Mutating a minibinder against a LuxR family regulator

A tyrosine, surrounded by leucines and methionines with arginines nearby, marks a largely helical site on our target, a LuxR family transcriptional regulator from Enterobacteriaceae. The binder is a 71-residue protein with three helices. Every structure here is computed, and each change in binding reflects how a model rates the predicted interface, not a measurement.

Target sequence: MDIPNINGRTAEIVILSTDTYLKEGLARTIAETIEVTGQEVIHRGHDFYRISLTGRSLFSPDRGDILLMDERIFTDPSLRQTALSDRMAKACHRAVMLTAGSQNFCGEHHLNISLSMVAIGHYLSWLFSAEAPHRLSLHEILRPLSANQKFLLGLLSEGRTLREAALRMHCNIKSLYQLRRLYCQRLGINTLSEMRCFMGFYRFMVYHEGRYVGITN

Starting binder: DDFDDDVAFEILLLVILFVEESKDDGDDDDDDDDDKEIEELLEEFLEFLIPFSGSDEVLSLFRNFFNRFRR

In silico complex, binder last:
């Protein structure tokens, strides 16, 4: 073969979950739906499985892993100690939130585990294809603050109420309440559990958009 | 316009606005369990943010907010 890497690119999936049935089900679905020449579960731990895949169609730019994060690691107080480690976040190329509902802040990077295994398999096949080379971008989800919004942030950080901030900004307090509401609605973060899931996802995004996203030389 | 700073500022504002929404404006006595979980969330966020923030300004704003929230 003229190309040393033609035998297959190696990609690794980390399934971050304490639910053994979910981890085994995903491992089986991956084995049945992704076109690979080799698959091995190289780690079966309480907190995560690691699966190595080899195949010509695998797309693994920037030497990163694929992280599938069970949202319950973030939302269940008894499981918080198994939260995403810095090492896992730094090693991942893509992160997907596994959820029983919808997560607006994740965009295409969430997977409803209540779907059929066929649908889950189609999503996973897309995730590893060349058709899904797009990197996660916090700028597609978040917006830079305006000068007025930065001023508001400063006032609130000083401990001022929204009413006091509105007075200082010479604006209608109703506008600030609407900003708060629209922010939460836009991102789908209305509960503490959703905020915890967002924090888990943000940890990955910060690593990959600002400091650890593959800015290749 | 630093990429990390822009994102960090928006997330900080989101977190602060989320916390302020849980403390309704004409509100009564707060739910103690919710305040405790919010404090834990904020503490986890601060510890998480420290190694990844490129800006002392973002950390300072968050520490100010967190310390005042705990009071």
């Amino acid at each position: 073969m003229d190309i040393p890497n033609i035998n297959g690119r190696t990609a690794e999936i980390v399934i971050l979950s304490t639910d053994t049935y979910l981890k085994e089900g995903l491992a089986r679905t991956i084995a049945e739906t992704i076109e690979v020449t080799g698959q091995e579960v190289i780690h079966r731990g309480h907190d995560f499985y690691r699966i190595s895949l080899t195949g010509r169609s695998l797309f693994s730019p920037d030497r990163g892993d694929i992280l599938l994060m069970d949202e319950r690691i973030f939302t269940d107080p008894s499981l918080r100690q198994t939260a995403l480690s810095d090492r896992m976040a730094k090693a991942c190329h893509r992160a997907v939130m596994l959820t029983a509902g919808s997560q607006n802040f994740c965009g295409e990077h969430h997977l409803n585990i209540s779907l059929s295994m066929v649908a889950i398999g189609h999503y996973l096949s897309w995730l590893f294809s060349a058709e899904a080379p797009h990197r996660l971008s916090l700028h597609e989800i978040l917006r830079p603050l305006s000068a007025n919004q930065k001023f508001l942030l400063g006032l609130l950080s000083e401990g001022r109420t929204l009413r006091e901030a509105a007075l200082r900004m010479h604006c209608n307090i109703k506008s600030l309440y609407q900003l708060r509401r629209l922010y939460c609605q836009r991102l789908g973060i209305n509960t503490l559990s959703e905020m915890r899931c967002f924090m888990g996802f943000y940890r990955f995004m910060v690593y990959h958009e600002g400091r650890y996203v593959g800015i290749t030389n | 316009d630093d990429f990390d700073d822009d994102v960090a500022f928006e997330i900080l504002l989101l977190v602060i606005l989320f916390v302020e929404e849980s403390k309704d404006d004409g509100d009564d006595d707060d739910d103690d369990d919710d305040d405790k979980e919010i404090e834990e969330l904020l503490e986890e966020f601060l510890e998480f943010l420290i190694p990844f923030s490129g800006s002392d300004e973002v950390l300072s704003l968050f520490r100010n907010f967190f310390n005042r929230f705990r009071r």

All mutations are in the binder. Each mutant is built from and compared with the reference, the best design so far.

What do F65→I and R68→Y do in helix 3? F65 grazes the target's L156 and S157, and R68 rests on its G159.

Result: Predicted binding is greatly reduced. The model cannot place the mutant reliably, so contacts offer no explanation.

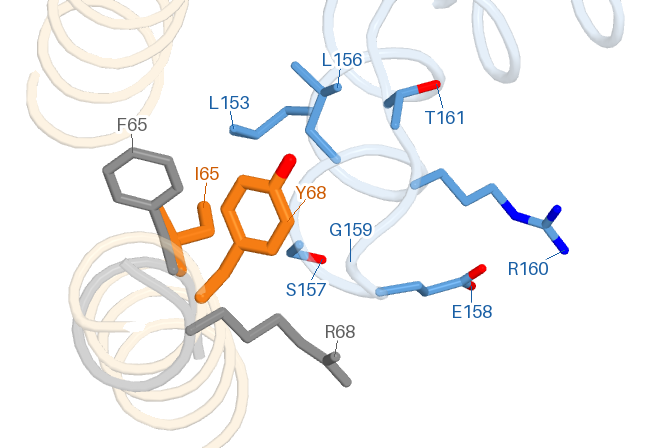
F65→I and R68→Y near the target's L156, S157 and G159, with old side chains gray, new ones orange and target residues blue. The close-ups each come from a single predicted structure, whose polar contacts are dashed; the text follows the consensus of the predictions, so the two can differ.

How do L14→A and E21→Q fare in helix 1? L14 presses on the target's Y183, L187, M195 and F198, while E21 touches its R180.

Result: The mutant scores above the reference and replaces it. A14 touches only F198. Q21 keeps R180, reaches C184 and hydrogen-bonds to N190. The smaller alanine may let the helix seat better, though the glutamine could equally account for the gain.

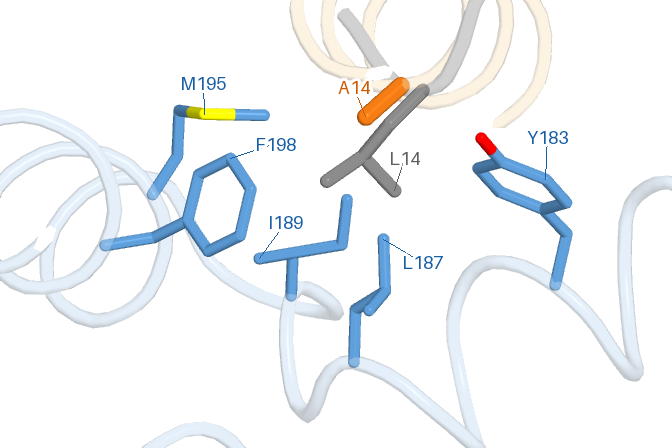
L14→A beside the target's Y183, L187, M195 and F198.

What follows from V15→M in helix 1 and L41→Y in helix 2? Both original residues touch the target's M195, and L41 also meets R196 and M199.

Result: This is a poorer predicted binder. M15 keeps M195, but Y41 loses it, and the binder's Q21 loses its hydrogen bond. Two larger side chains may crowd this patch.

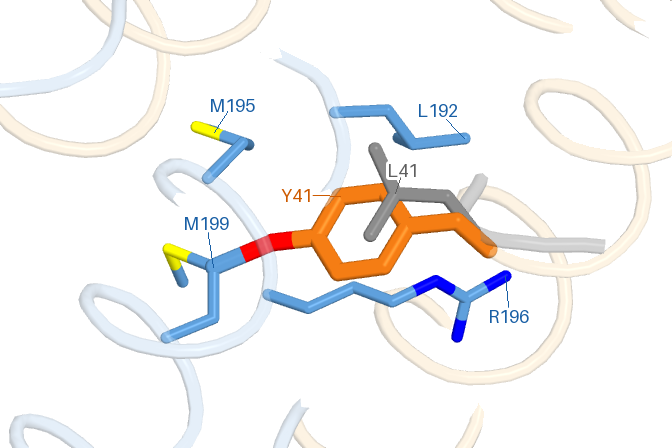
L41→Y among the target's L192, M195, R196 and M199.

What about V7→E and I16→M in helix 1? V7 only brushes the target's L142, and I16 lies against its L156.

Result: Predicted binding is improved, and both mutations carry forward. E7 settles against L142 despite the like charge of the target's nearby E209. M16 spans L153, L156 and S157, suggesting that a long, flexible side chain suits this surface.

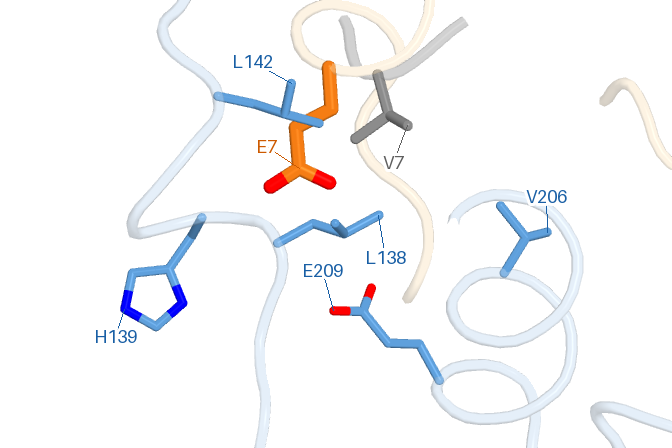
V7→E near the target's H139, L142 and E209.

How does the binder respond to F9→Q and L61→Q? F9, in helix 1, covers the target's L145, K150 and L153. L61, in helix 3, meets L153 and S157.

Result: The pair is expected to reduce affinity. Q61 keeps its partners, but Q9 retains only L153. Polar amides probably shield these leucines less well.

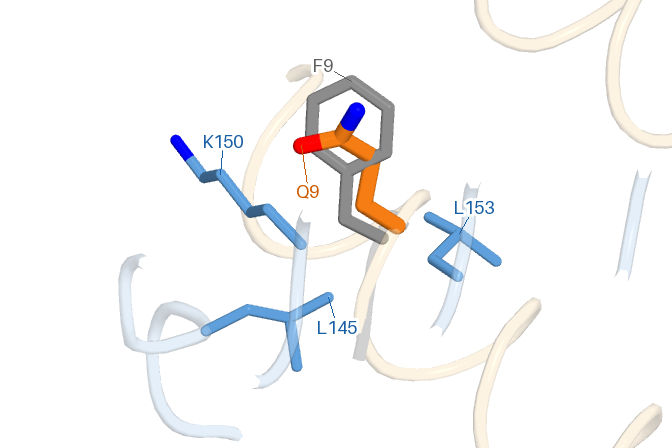
F9→Q beside the target's L145, K150 and L153.

What happens with A14→Y and V15→M? In the current reference, A14 touches the target's Y183, and V15 its M195 and M199.

Result: The mutant scores far below the reference. Y14 reaches Y183, C184, L187, I189 and M195 and hydrogen-bonds to the I189 backbone. However, M15 loses M199, and the binder's E10, I11 and F18 all lose interactions. The ring may wedge the helix out of place despite its own added contacts.

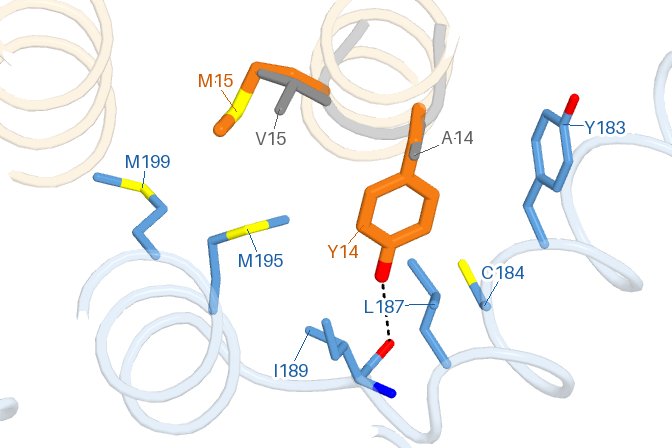
A14→Y and V15→M near the target's Y183, I189, M195 and M199.

What is the effect of E20→V and F65→L? E20, in helix 1, touches the target's L162 and forms a salt bridge with R180. F65 lies on the target's S157, with a hydrogen bond between their backbones.

Result: Predicted binding is sharply reduced. V20 keeps L162 but cannot form the salt bridge. L65 scarcely reaches S157, and the binder's N64 loses its hydrogen bond there. Either mutation could be responsible.

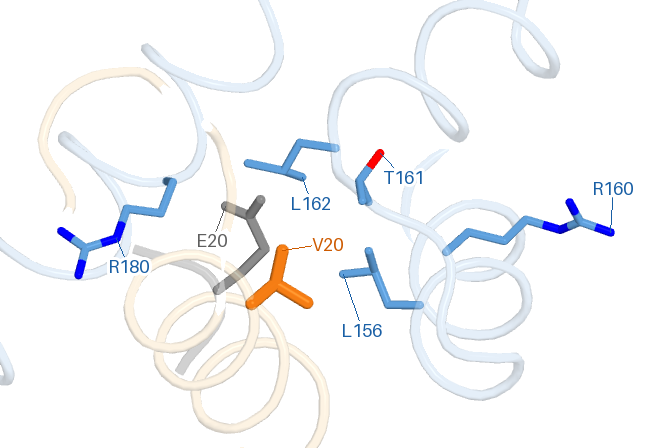
E20→V near the target's L162 and R180.

How do F18→L, V19→T and E47→D perform together? F18, in helix 1, lies against the target's I189, T191, L192 and M195. V19 and E47 make no lasting contact with the target.

Result: This is a much poorer predicted binder. L18 trades I189 for N190, T19 and D47 stay off the target, and the binder's E20 loses its salt bridge. Threonine and aspartate are weak helix formers, so the cost may lie in the binder's own fold.

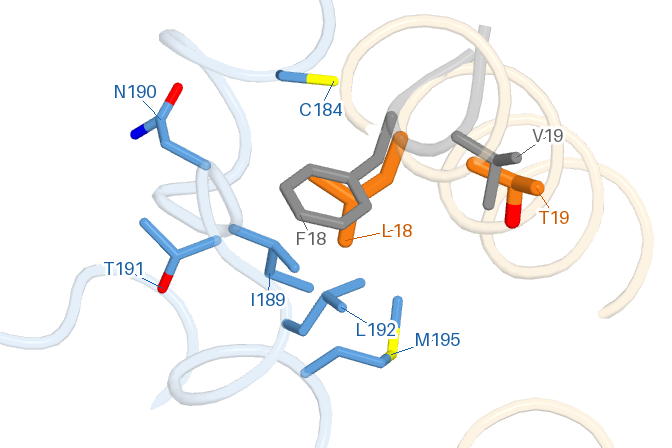
F18→L and V19→T near the target's I189, N190, L192 and M195.

What comes of F9→Y, I11→R and L61→H? F9 and L61 share the target's L153, while I11, in helix 1, sits against its L142, F198 and Y202.

Result: The mutant scores far below the reference and has no dependable bound structure. Placing a charge in the greasy surroundings of position 11 is a plausible cause, but it is not tested alone.

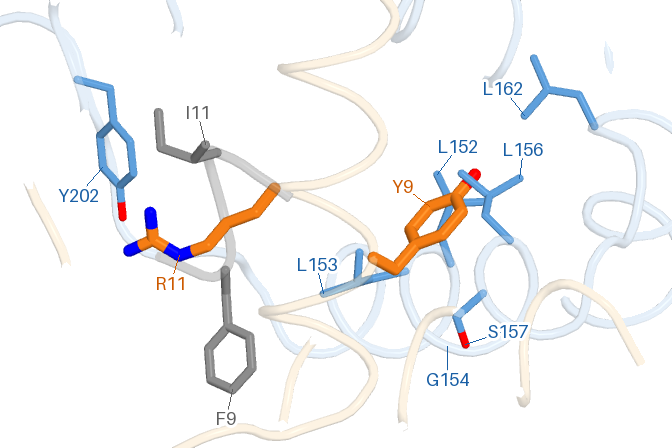
I11→R and F9→Y overlaid on the reference's pose, with the target's L153, L156 and Y202.

What do E37→Q and L41→Q do in helix 2? E37 touches the target's L192 and pairs with its R196. L41 meets M195, R196 and M199.

Result: They are expected to reduce affinity greatly, and the model finds no trustworthy placement. Removing both a charge partner and a hydrophobic side chain may loosen this helix's hold.

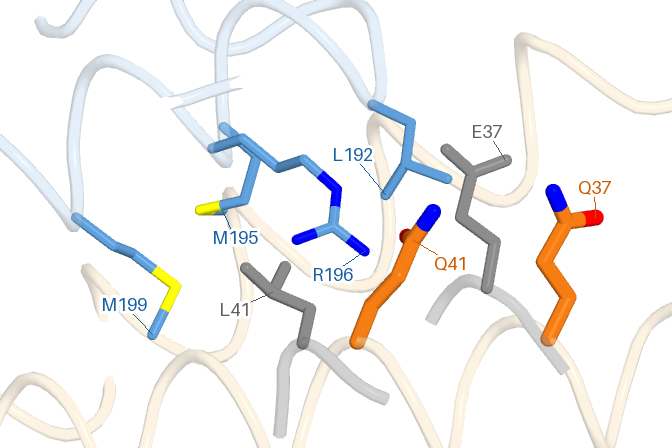
L41→Q and E37→Q overlaid on the reference's pose, by the target's L192, M195, R196 and M199.

How do L12→F and E40→H compare with the reference? L12, in helix 1, touches the target's L153, and E40, in helix 2, forms a salt bridge with its R196.

Result: Predicted binding is much reduced. F12 finds no new partner, H40 merely skims the target's R80, and the binder's N64 loses its hydrogen bond. Added bulk or the missing charge could explain it.

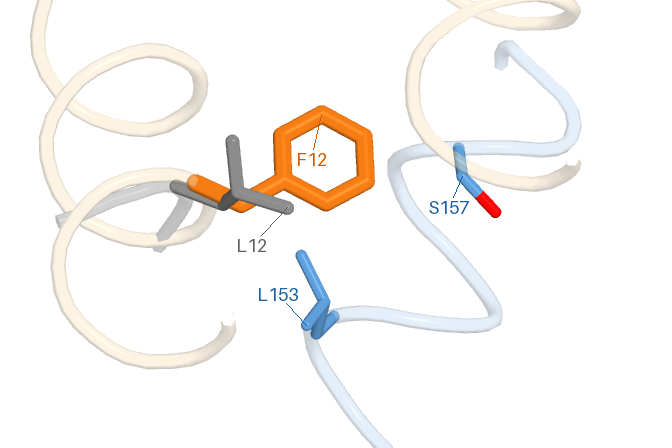
L12→F beside the target's L153 and S157.

What about A8→K, E10→Q and I11→F in helix 1? A8 grazes the target's Y202, and I11 meets L142, F198 and Y202. E10 touches the target's L142 and L145, hydrogen-bonds to Y183 and the R143 backbone, and pairs with R186.

Result: The mutant is a poorer predicted binder. K8 remains peripheral, Q10 keeps L145 and Y183 but loses the rest, and F11 exchanges L142 for M199. Losing cover over L142 from both positions may matter.

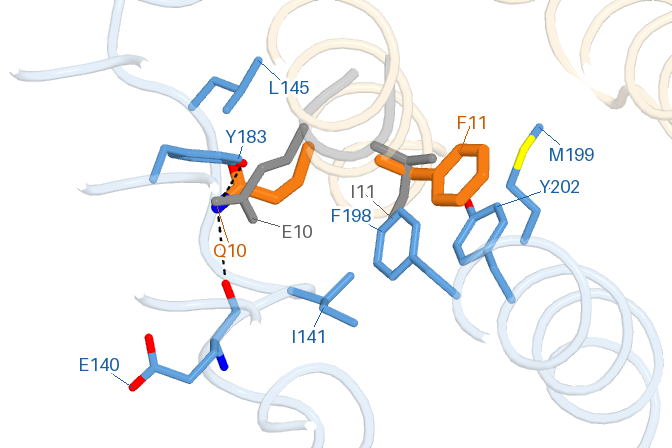
E10→Q and I11→F near the target's L145, Y183, F198 and Y202.

What follows from D2→M, V15→I and F65→Y? D2, in the opening loop, skims the target's E209 and R211. V15 touches its M195 and M199, and F65 its S157.

Result: Predicted binding is essentially unchanged, so the reference stays. M2 hardly engages, I15 keeps both methionines, and Y65 still lies on S157. The binder's E20 loses its salt bridge here too, which suggests that this bridge is dispensable.

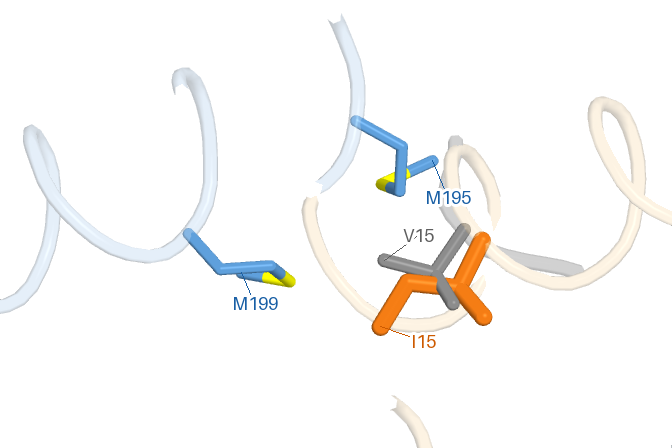
V15→I beside the target's M195 and M199.

How do F18→N and D24→W fare? F18 covers the target's I189, T191, L192 and M195, and D24, in helix 1, forms a salt bridge with its R180.

Result: The mutant scores well below the reference, a large drop. N18 hydrogen-bonds to the I189 and T191 backbones but packs only against M195, and W24 finds no stable partner. The new bonds apparently cannot repay the lost packing and charge pairing.

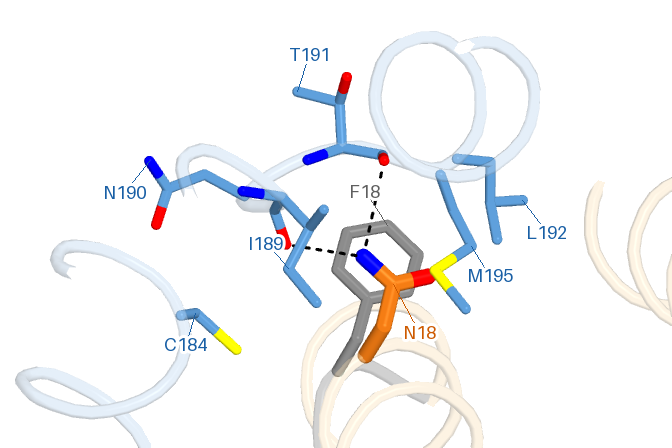
F18→N near the target's I189, T191, L192 and M195.

What is the effect of E10→S, F18→L and D24→E? E10 engages the target's L142, R143, L145, Y183 and R186. F18 covers the stretch from I189 to M195, and D24 pairs with R180.

Result: The trio is expected to enhance affinity, and this mutant becomes the reference. S10 gives up L145 and R186 but keeps L142 and hydrogen bonds to R143 and Y183. L18 meets N190, T191, L192 and M195, and E24 preserves the salt bridge. The smaller residues may allow a closer fit. Since F18→L also appeared in a much poorer predicted binder, its companion mutations evidently matter.

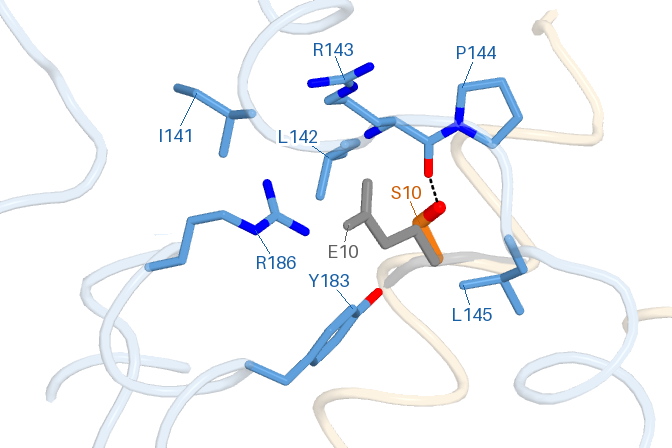
E10→S among the target's L142, R143, Y183 and R186.

What happens with F9→Q and E44→M? F9 now touches the target's L145 and L153, while E44, in helix 2, forms salt bridges with its R80 and R196.

Result: Predicted binding is reduced. Q9 again loses L145, and M44 swaps both bridges for packing against R196 and M199. Both mutants carrying F9→Q fall short, which hints that the ring is useful.

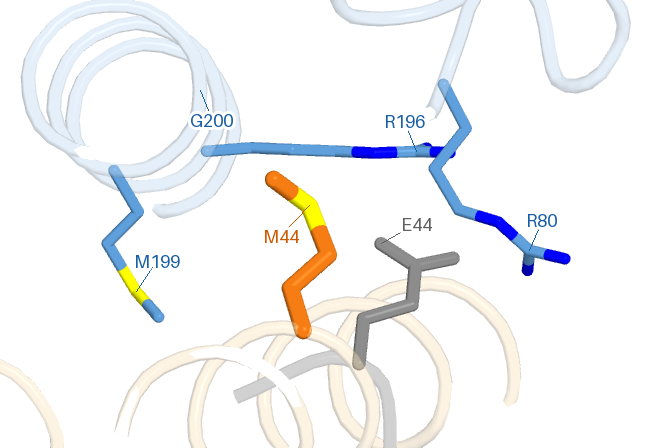
E44→M near the target's R80, R196 and M199.

How do E7→D and M16→S perform? E7 touches the target's L142 and now hydrogen-bonds to H139 and Y202. M16 spans the target's L153, L156 and S157.

Result: The mutant scores below the reference. D7 keeps L142 and Y202 but loses H139, and S16 retains only L156. Both side chains are probably too short.

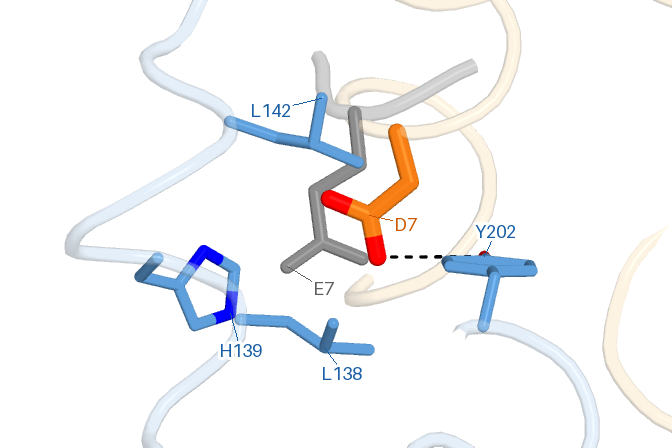
E7→D near the target's H139, L142 and Y202.

The best design overall carries V7→E, E10→S, L14→A, I16→M, F18→L, E21→Q and D24→E, all in helix 1. It is a far better predicted binder than the start, with a confidently modelled interface.

Final binder: DDFDDDEAFSILLAVMLLVEQSKEDGDDDDDDDDDKEIEELLEEFLEFLIPFSGSDEVLSLFRNFFNRFRR

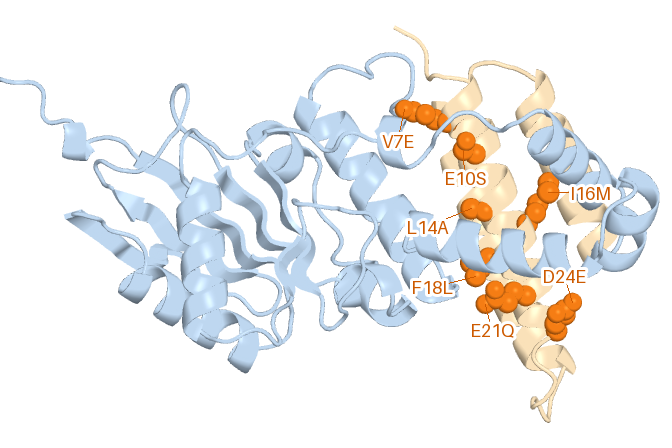
The final complex, with the target pale blue, the binder pale orange and side chains that differ from the start as orange spheres.

What does this target want from a binder? Mutations always came in groups, so single-position preferences are inferences. The predictions favor a hydrophobic face on helix 1: binder F9, I11, L13, M16 and L17 covering the target's L142, L145, L153, L156, Y183 and F198. They favor small residues at binder positions 10 and 14 beside the target's Y183, valine or isoleucine at 15, leucine or phenylalanine at 18, and glutamine at 21. Binder L41, F45, F48 and F52 extend the packing from the target's L192 to V206, while L61 and an aromatic residue at 65 cover its S157.

Around this core, the predictions favor glutamates at binder position 7 for the target's H139 and Y202, at 24 for R180, and at 44 for R80 and R196. They disfavor extra bulk at 12, 14 and 41, polar replacements at 9, 11, 16, 18, 41 and 61, and removing the acids of helix 2 that face the target's arginines.